# Mutations in a minibinder against the minor tail protein

Target, minor tail protein: MADIVFPGVTAGGPIGQDYLPANYDLVLYKGDFFSMTITLKDAAQAPIDLTGYTAQCSIRPTVGSTEAYNATLTITPALGTVDVLFPSSVTATLTAGDYVWDFQLTQADGNVRTYFTGDVKVYGEVTTP

Starting minibinder: SPEVTPEFLEEAEREAREIKRQNPGARVNFIPIPDRRKNKKGEEEDVIIYIQIVEPEEGGGNQ

Predicted starting complex, target first:
């Protein structure tokens, strides 16, 4: 059965708070790639056309850190999808521990919205290449 | 404030089941997110969009 997660902000939320990011936590293994596919749909479950959009996804030790680990992003606009990949070459540079991440879309008009933020738990590898 | 209908839930569960049938071990999440979008009259209105996140088994997981 699929998991359905509702945003945690409800009181006073629709006006002035509609754009708060949802929480989504990740688990990574140092040296292993990590991927996920994000699809945006309207209320009729039709894909939202992402023509002119760009995407950004980073892992950082803390909010505001200059140290950043960036995903490779592939947008398929007609399908409303963003494929997010942290390649093994990137995850190999992480130190095991706790990080934060977010996922943003930049619309064609240049407006940015953060859709997800959360914690990242990075586990250390036993075998090194 | 979420406008999640029984019809939406049934459709989302059918889609998730098909994804898992094609990709055993994948994790599928549907996340309703408030948004503001222009209606047919050009007015801003509050809507719910739905974000599907699929994590293949080998690419990590949500804990």
């Amino acid at each position: 059965m699929a998991d359905i997660v509702f945003p945690g902000v409800t009181a006073g939320g629709p006006i002035g708070q509609d754009y708060l990011p949802a929480n989504y936590d990740l688990v990574l293994y140092k040296g292993d790639f990590f991927s996920m596919t994000i699809t945006l749909k309207d209320a009729a479950q039709a894909p939202i056309d992402l023509t002119g959009y760009t995407a950004q996804c980073s892992i950082r030790p803390t909010v505001g850190s200059t140290e950043a680990y960036n995903a490779t992003l592939t947008i398929t606009p007609a399908l409303g999808t963003v494929d997010v990949l942290f390649p093994s070459s990137v995850t190999a540079t992480l130190t095991a521990g706790d990080y934060v991440w977010d996922f943003q879309l930049t619309q064609a008009d240049g407006n940015v919205r953060t859709y997800f933020t959360g914690d990242v738990k990075v586990y250390g590898e036993v075998t090194t290449p | 404030s979420p406008e999640v209908t029984p019809e939406f839930l049934e459709e989302a569960e059918r889609e998730a089941r098909e994804i898992k049938r094609q990709n055993p071990g994948a994790r599928v999440n549907f996340i309703p997110i408030p948004d503001r979008r222009k209606n047919k009259k050009g007015e801003e209105e509050d809507v719910i969009i739905y974000i599907q996140i699929v994590e293949p088994e080998e690419g990590g997981g949500n804990q």

All structures and effects on binding described here come from computation, not experiment.

## Proline 34 to tyrosine, glutamate 55 to tyrosine

Against the starting design, which serves as the first template, this pair of mutations is predicted to give a poorer binder. Binder Tyr34 keeps the backbone hydrogen bond to target Arg113 but lies against Tyr19 instead of Pro7. Binder Tyr55 retains the hydrogen bond to target Tyr24 and also reaches Phe34 and Met36. These contacts do not explain the decline, and neither mutation is kept.

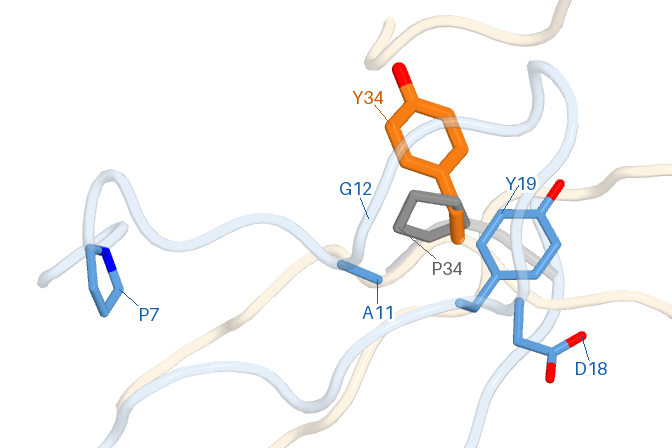
Proline 34 to tyrosine near target Pro7 and Tyr19, with the old side chain gray, the new one orange and target residues blue. These views use one predicted model apiece and draw its polar contacts as dashes; only those that persist from model to model count as bonds in the text.

## Aspartate 35 to glutamate

The glutamate variant is predicted to bind more tightly than the template. Either acid, on the binder's first strand, forms a salt bridge with target Arg113, but glutamate also rests against Tyr115 and hydrogen bonds to it. Its extra methylene probably supplies the reach to engage both. This variant becomes the template.

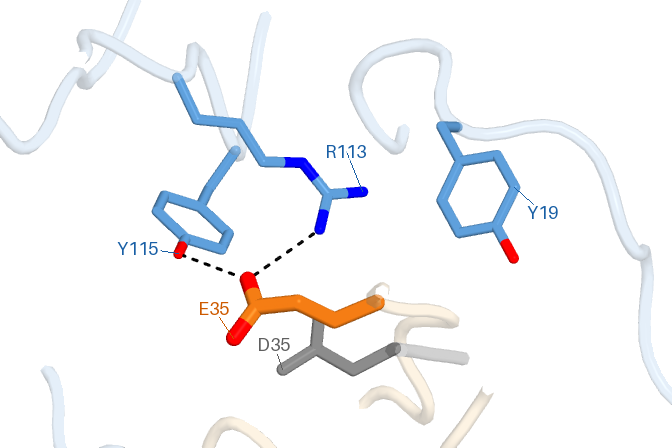
Aspartate 35 to glutamate, with target Tyr19, Arg113 and Tyr115.

## Proline 2 to aspartate, isoleucine 49 to phenylalanine

In the prediction, this variant performs worse than the template. Binder residue 2 only grazes the target in either form. On the second strand, Phe49 extends isoleucine's contact with target Ile48 to Leu40 and Tyr115. The wider hydrophobic contact does not account for the loss, and the template stands.

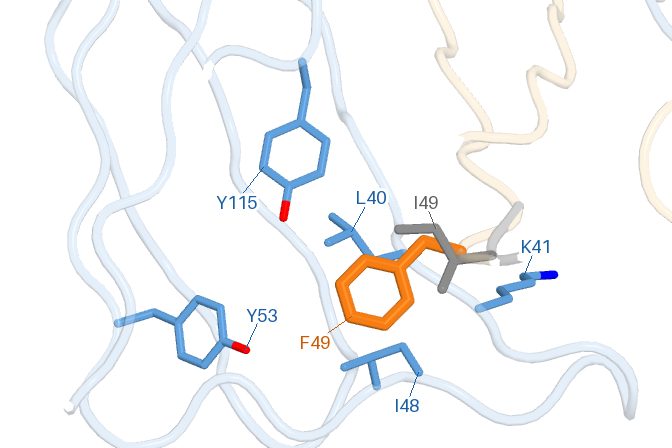
Isoleucine 49 to phenylalanine, with target Leu40, Ile48 and Tyr115.

## Tyrosine 50 to phenylalanine, isoleucine 53 to arginine

After these mutations, the binder is expected to hold the target far more loosely than the template does. Binder Phe50 preserves the tyrosine's contacts. Arg53, however, brings a charge into the patch of target Tyr24, Met36 and Phe116 that isoleucine covered. It hydrogen bonds to Tyr24, while binder Asn29 and Glu55 lose their bonds to that residue. The variant is dropped.

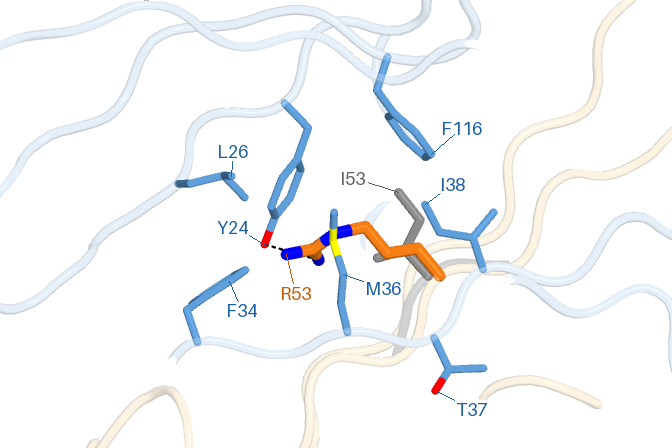
Isoleucine 53 to arginine, with target Tyr24, Met36 and Phe116.

## Tyrosine 50 to phenylalanine

With this mutation alone, the binder is expected to bind about as tightly as the template, which is retained. Either ring lies against target Asp42 and Ala43, and the backbone still pairs with Lys41, so the hydroxyl appears dispensable. This points to Arg53 as the cause of the previous loss, plausibly because burying a charge in a hydrophobic patch is costly.

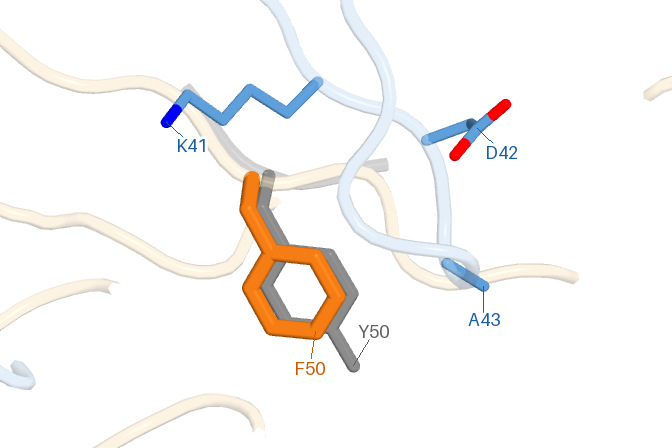
Tyrosine 50 to phenylalanine, with target Lys41, Asp42 and Ala43.

## Lysine 20 to arginine, arginine 27 to histidine, phenylalanine 30 to tyrosine

Together, these mutations are predicted to yield a better binder than the template. Binder Arg20, in the helix, only brushes the target's N-terminus, and residue 27 makes no lasting contact before or after. Binder Tyr30 touches target Ile4, giving up phenylalanine's contact with Phe6 and its backbone bond to Val5. The contacts offer no clear reason for the gain. All three mutations enter the template.

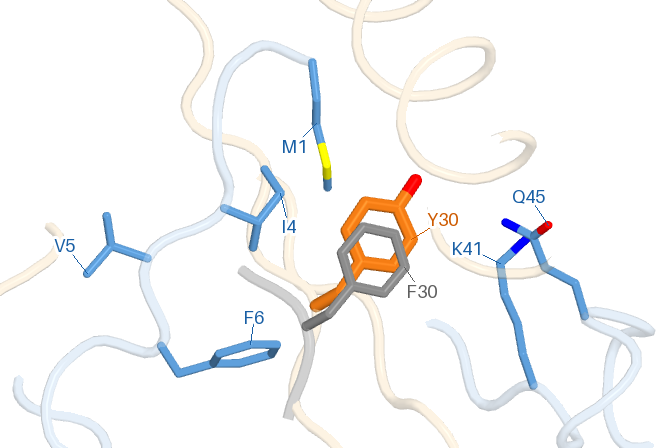
Phenylalanine 30 to tyrosine, with target Ile4, Val5 and Phe6.

## Phenylalanine 8 to threonine, arginine 37 to valine, tyrosine 50 to glutamine

Compared with the template, this variant has weaker predicted binding. Binder Thr8 stays against target Gln45 and adds Ala44, but Val37 loses arginine's contact with target Ile48. Binder Gln50 keeps the backbone pairing without covering target Ala43. Either loss could contribute, and the template is unchanged.

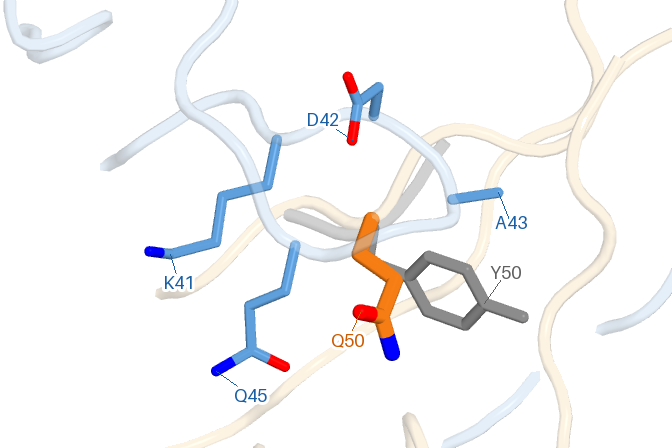
Tyrosine 50 to glutamine, with target Lys41, Asp42 and Ala43.

## Glutamate 15 to arginine, tyrosine 30 to valine

This variant outperforms the template in the model. On the binder's helix, Glu15 formed a salt bridge with target Lys41 and a hydrogen bond with Gln45. Arg15 instead lies along Gln45 and hydrogen bonds to the backbone of Asp42 and Ala43, a good use of a long donor side chain beside a loop. Binder Val30 lets go of target Ile4, and the binder settles into a different position. Both mutations are carried forward, with their separate effects unresolved.

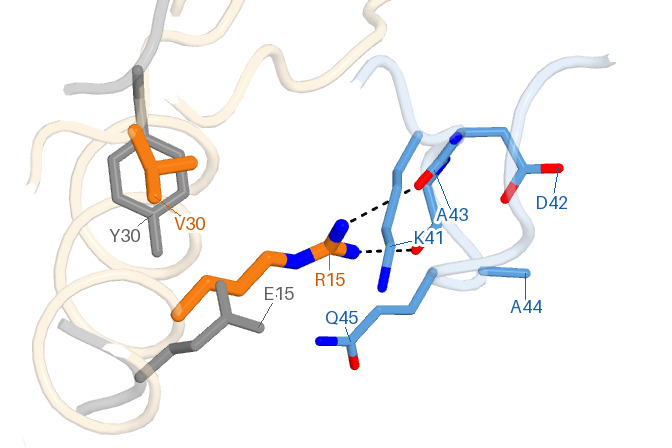
Glutamate 15 to arginine and tyrosine 30 to valine, with the old binder laid onto the new pose near target Lys41 to Gln45.

## Serine 1 to glycine, tyrosine 50 to leucine, asparagine 62 to glutamate

After these mutations, the modelled hold on the target is far looser than the template's. The binder's terminal changes add only a faint contact between Gly1 and target Gln17. Binder Leu50 keeps the backbone bond to target Lys41 but loses Ala43. The missing ring is a likely cause, though it is not isolated here. The variant is set aside.

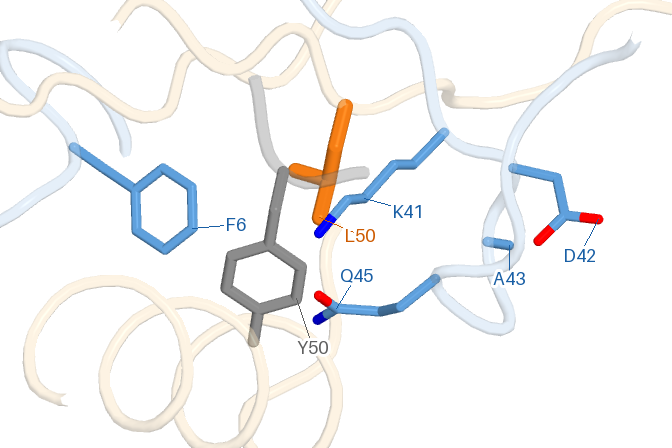
Tyrosine 50 to leucine, with target Lys41, Asp42 and Ala43.

## Valine 54 to alanine

With alanine here, the binder is expected to bind far less tightly. The backbone bond to target Thr37 survives, and elsewhere binder Arg37 leaves target Ile48 while binder Ile33 gains Tyr115. These changes hardly explain so large an effect. Valine favors strand conformations more than alanine does, so it may steady the second strand for pairing. The template keeps valine.

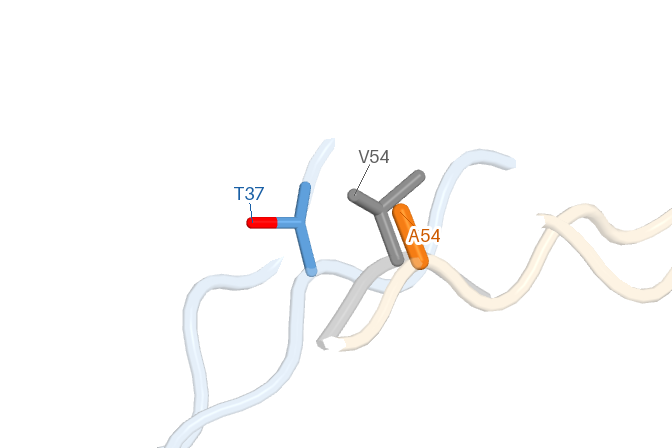
Valine 54 to alanine, with target Thr37.

## Serine 1 to alanine, glutamate 58 to tyrosine

Against the template, these loop mutations leave predicted binding essentially unchanged. Binder Ala1 gains a contact with target Tyr19. Binder Tyr58 removes a negative charge near target Asp32 but finds no consistent partner. Both changes look favorable yet bring no net benefit, and neither is adopted.

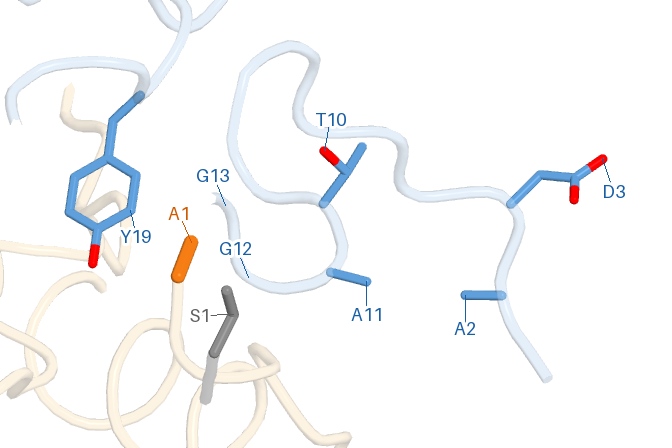
Serine 1 to alanine, with target Tyr19 and Thr10 to Gly13.

## Arginine 36 to tyrosine, glutamate 55 to aspartate

This variant is predicted to bind much more weakly than the template. Binder Tyr36 sits against target Tyr19, which arginine only skimmed. Binder Asp55 still touches target Phe34 but loses the hydrogen bond to Tyr24, presumably because it is too short. That loss may matter, although Tyr36 could also be responsible. The template stands.

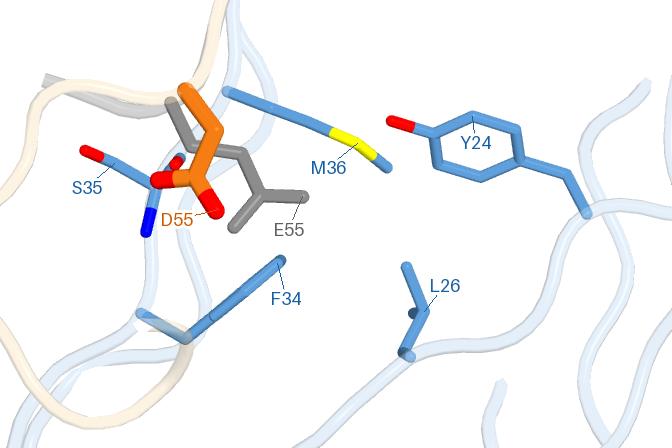
Glutamate 55 to aspartate, with target Tyr24 and Phe34.

## Arginine 36 to leucine, arginine 37 to glycine, glutamine 52 to aspartate

The computed performance of this variant is worse than the template's. Binder Leu36 meets target Tyr19, and Asp52 gains a salt bridge with target Lys41 while keeping its backbone bond to Thr39. However, binder Gly37 loses target Ile48, and the binder moves on the target. Glycine may also loosen the first strand, offsetting any benefit from the charge pair. None of the mutations is kept.

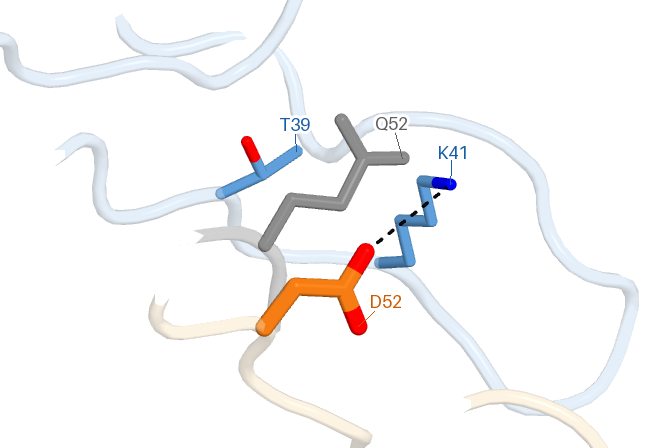
Glutamine 52 to aspartate, with target Thr39 and Lys41.

## Proline 2 to valine, histidine 27 to arginine

After these mutations, the binder is predicted to grip the target more tightly than the template does. Binder Val2, which unlike proline has an amide hydrogen, forms a backbone hydrogen bond with target Tyr19, and binder Asp46 also comes against that ring. Where histidine only grazed target Tyr24, Arg27 lies against it and hydrogen bonds to both it and the Asp25 backbone. Arginine made no lasting contact here earlier, so its role probably depends on the intervening changes. The variant becomes the template, and either mutation may be responsible.

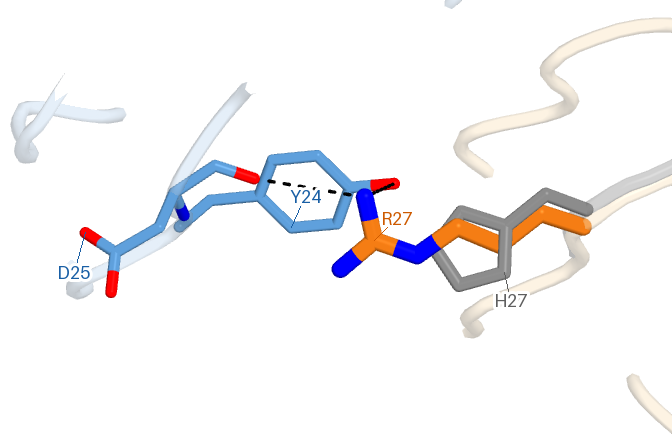
Histidine 27 to arginine, with target Tyr24 and Asp25.

## Glutamate 3 to aspartate, proline 34 to leucine, arginine 36 to tyrosine

With these mutations, the binder is expected to bind far less tightly. Binder residue 3 stays clear of the target, and Tyr36 only brushes target Arg113. Binder Leu34 keeps the backbone bond to Arg113 but loses proline's contact with target Tyr19. The binder repositions, and its Val2 and Asp46 also leave Tyr19. Proline's rigidity may help organize this region, but its effect is not isolated. The template is retained.

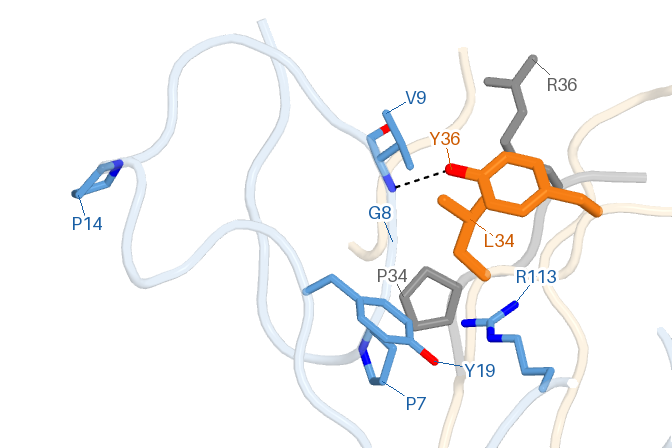
Proline 34 to leucine and arginine 36 to tyrosine, with target Tyr19 and Arg113.

## Tyrosine 50 to valine

Against the template, this mutation is predicted to give a much poorer binder, and it is not kept. Binder Val50 preserves the backbone bond to target Lys41 but loses Ala43. The binder shifts, and its Arg15 loses the bonds to the target's Asp42 and Ala43 backbone. Taken with the phenylalanine, glutamine and leucine variants, this suggests that an aromatic ring holds the binder against this loop.

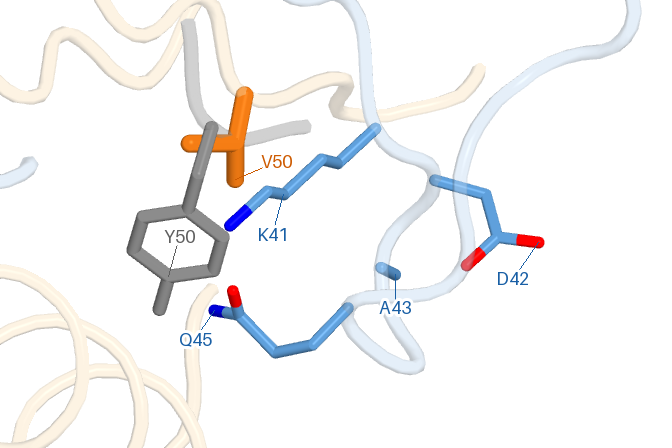
Tyrosine 50 to valine, with target Lys41, Asp42 and Ala43.

## The resulting design

The best design is the last template, predicted to bind far better than the start and with a confidently modelled interface. It carries proline 2 to valine, glutamate 15 to arginine, lysine 20 to arginine, phenylalanine 30 to valine and aspartate 35 to glutamate, with residue 27 restored to arginine.

Final sequence: SVEVTPEFLEEAERRAREIRRQNPGARVNVIPIPERRKNKKGEEEDVIIYIQIVEPEEGGGNQ

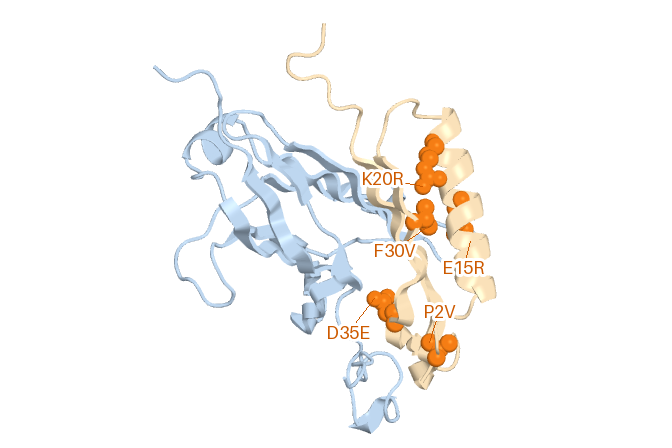
The final complex, with the target pale blue, the binder pale orange and side chains that differ from the start as orange spheres.

## What the predictions favor

The predictions favor a binder strand whose residues 50, 52 and 54 pair through the backbone with target Lys41, Thr39 and Thr37. Position 50 appears to need an aromatic ring against target Ala43, and position 54 prefers valine to alanine. Binder isoleucines 31, 33, 49, 51 and 53 cover the hydrophobic surface of target Tyr24, Met36, Leu40, Ile48, Tyr115 and Phe116.

Around this core, long polar side chains are favored, most clearly binder Glu35 reaching target Arg113 and Tyr115. With less direct support, binder Arg15 suits the backbone of target Asp42 and Ala43, binder Arg27 and Glu55 suit target Tyr24, and binder Val2 and Pro34 suit target Tyr19.

The clearest things to avoid are arginine at binder position 53, loss of the ring at 50 and alanine at 54. Replacing binder Pro34, Arg36, Arg37 or Glu55 also accompanies weaker predicted binding, although always alongside other mutations.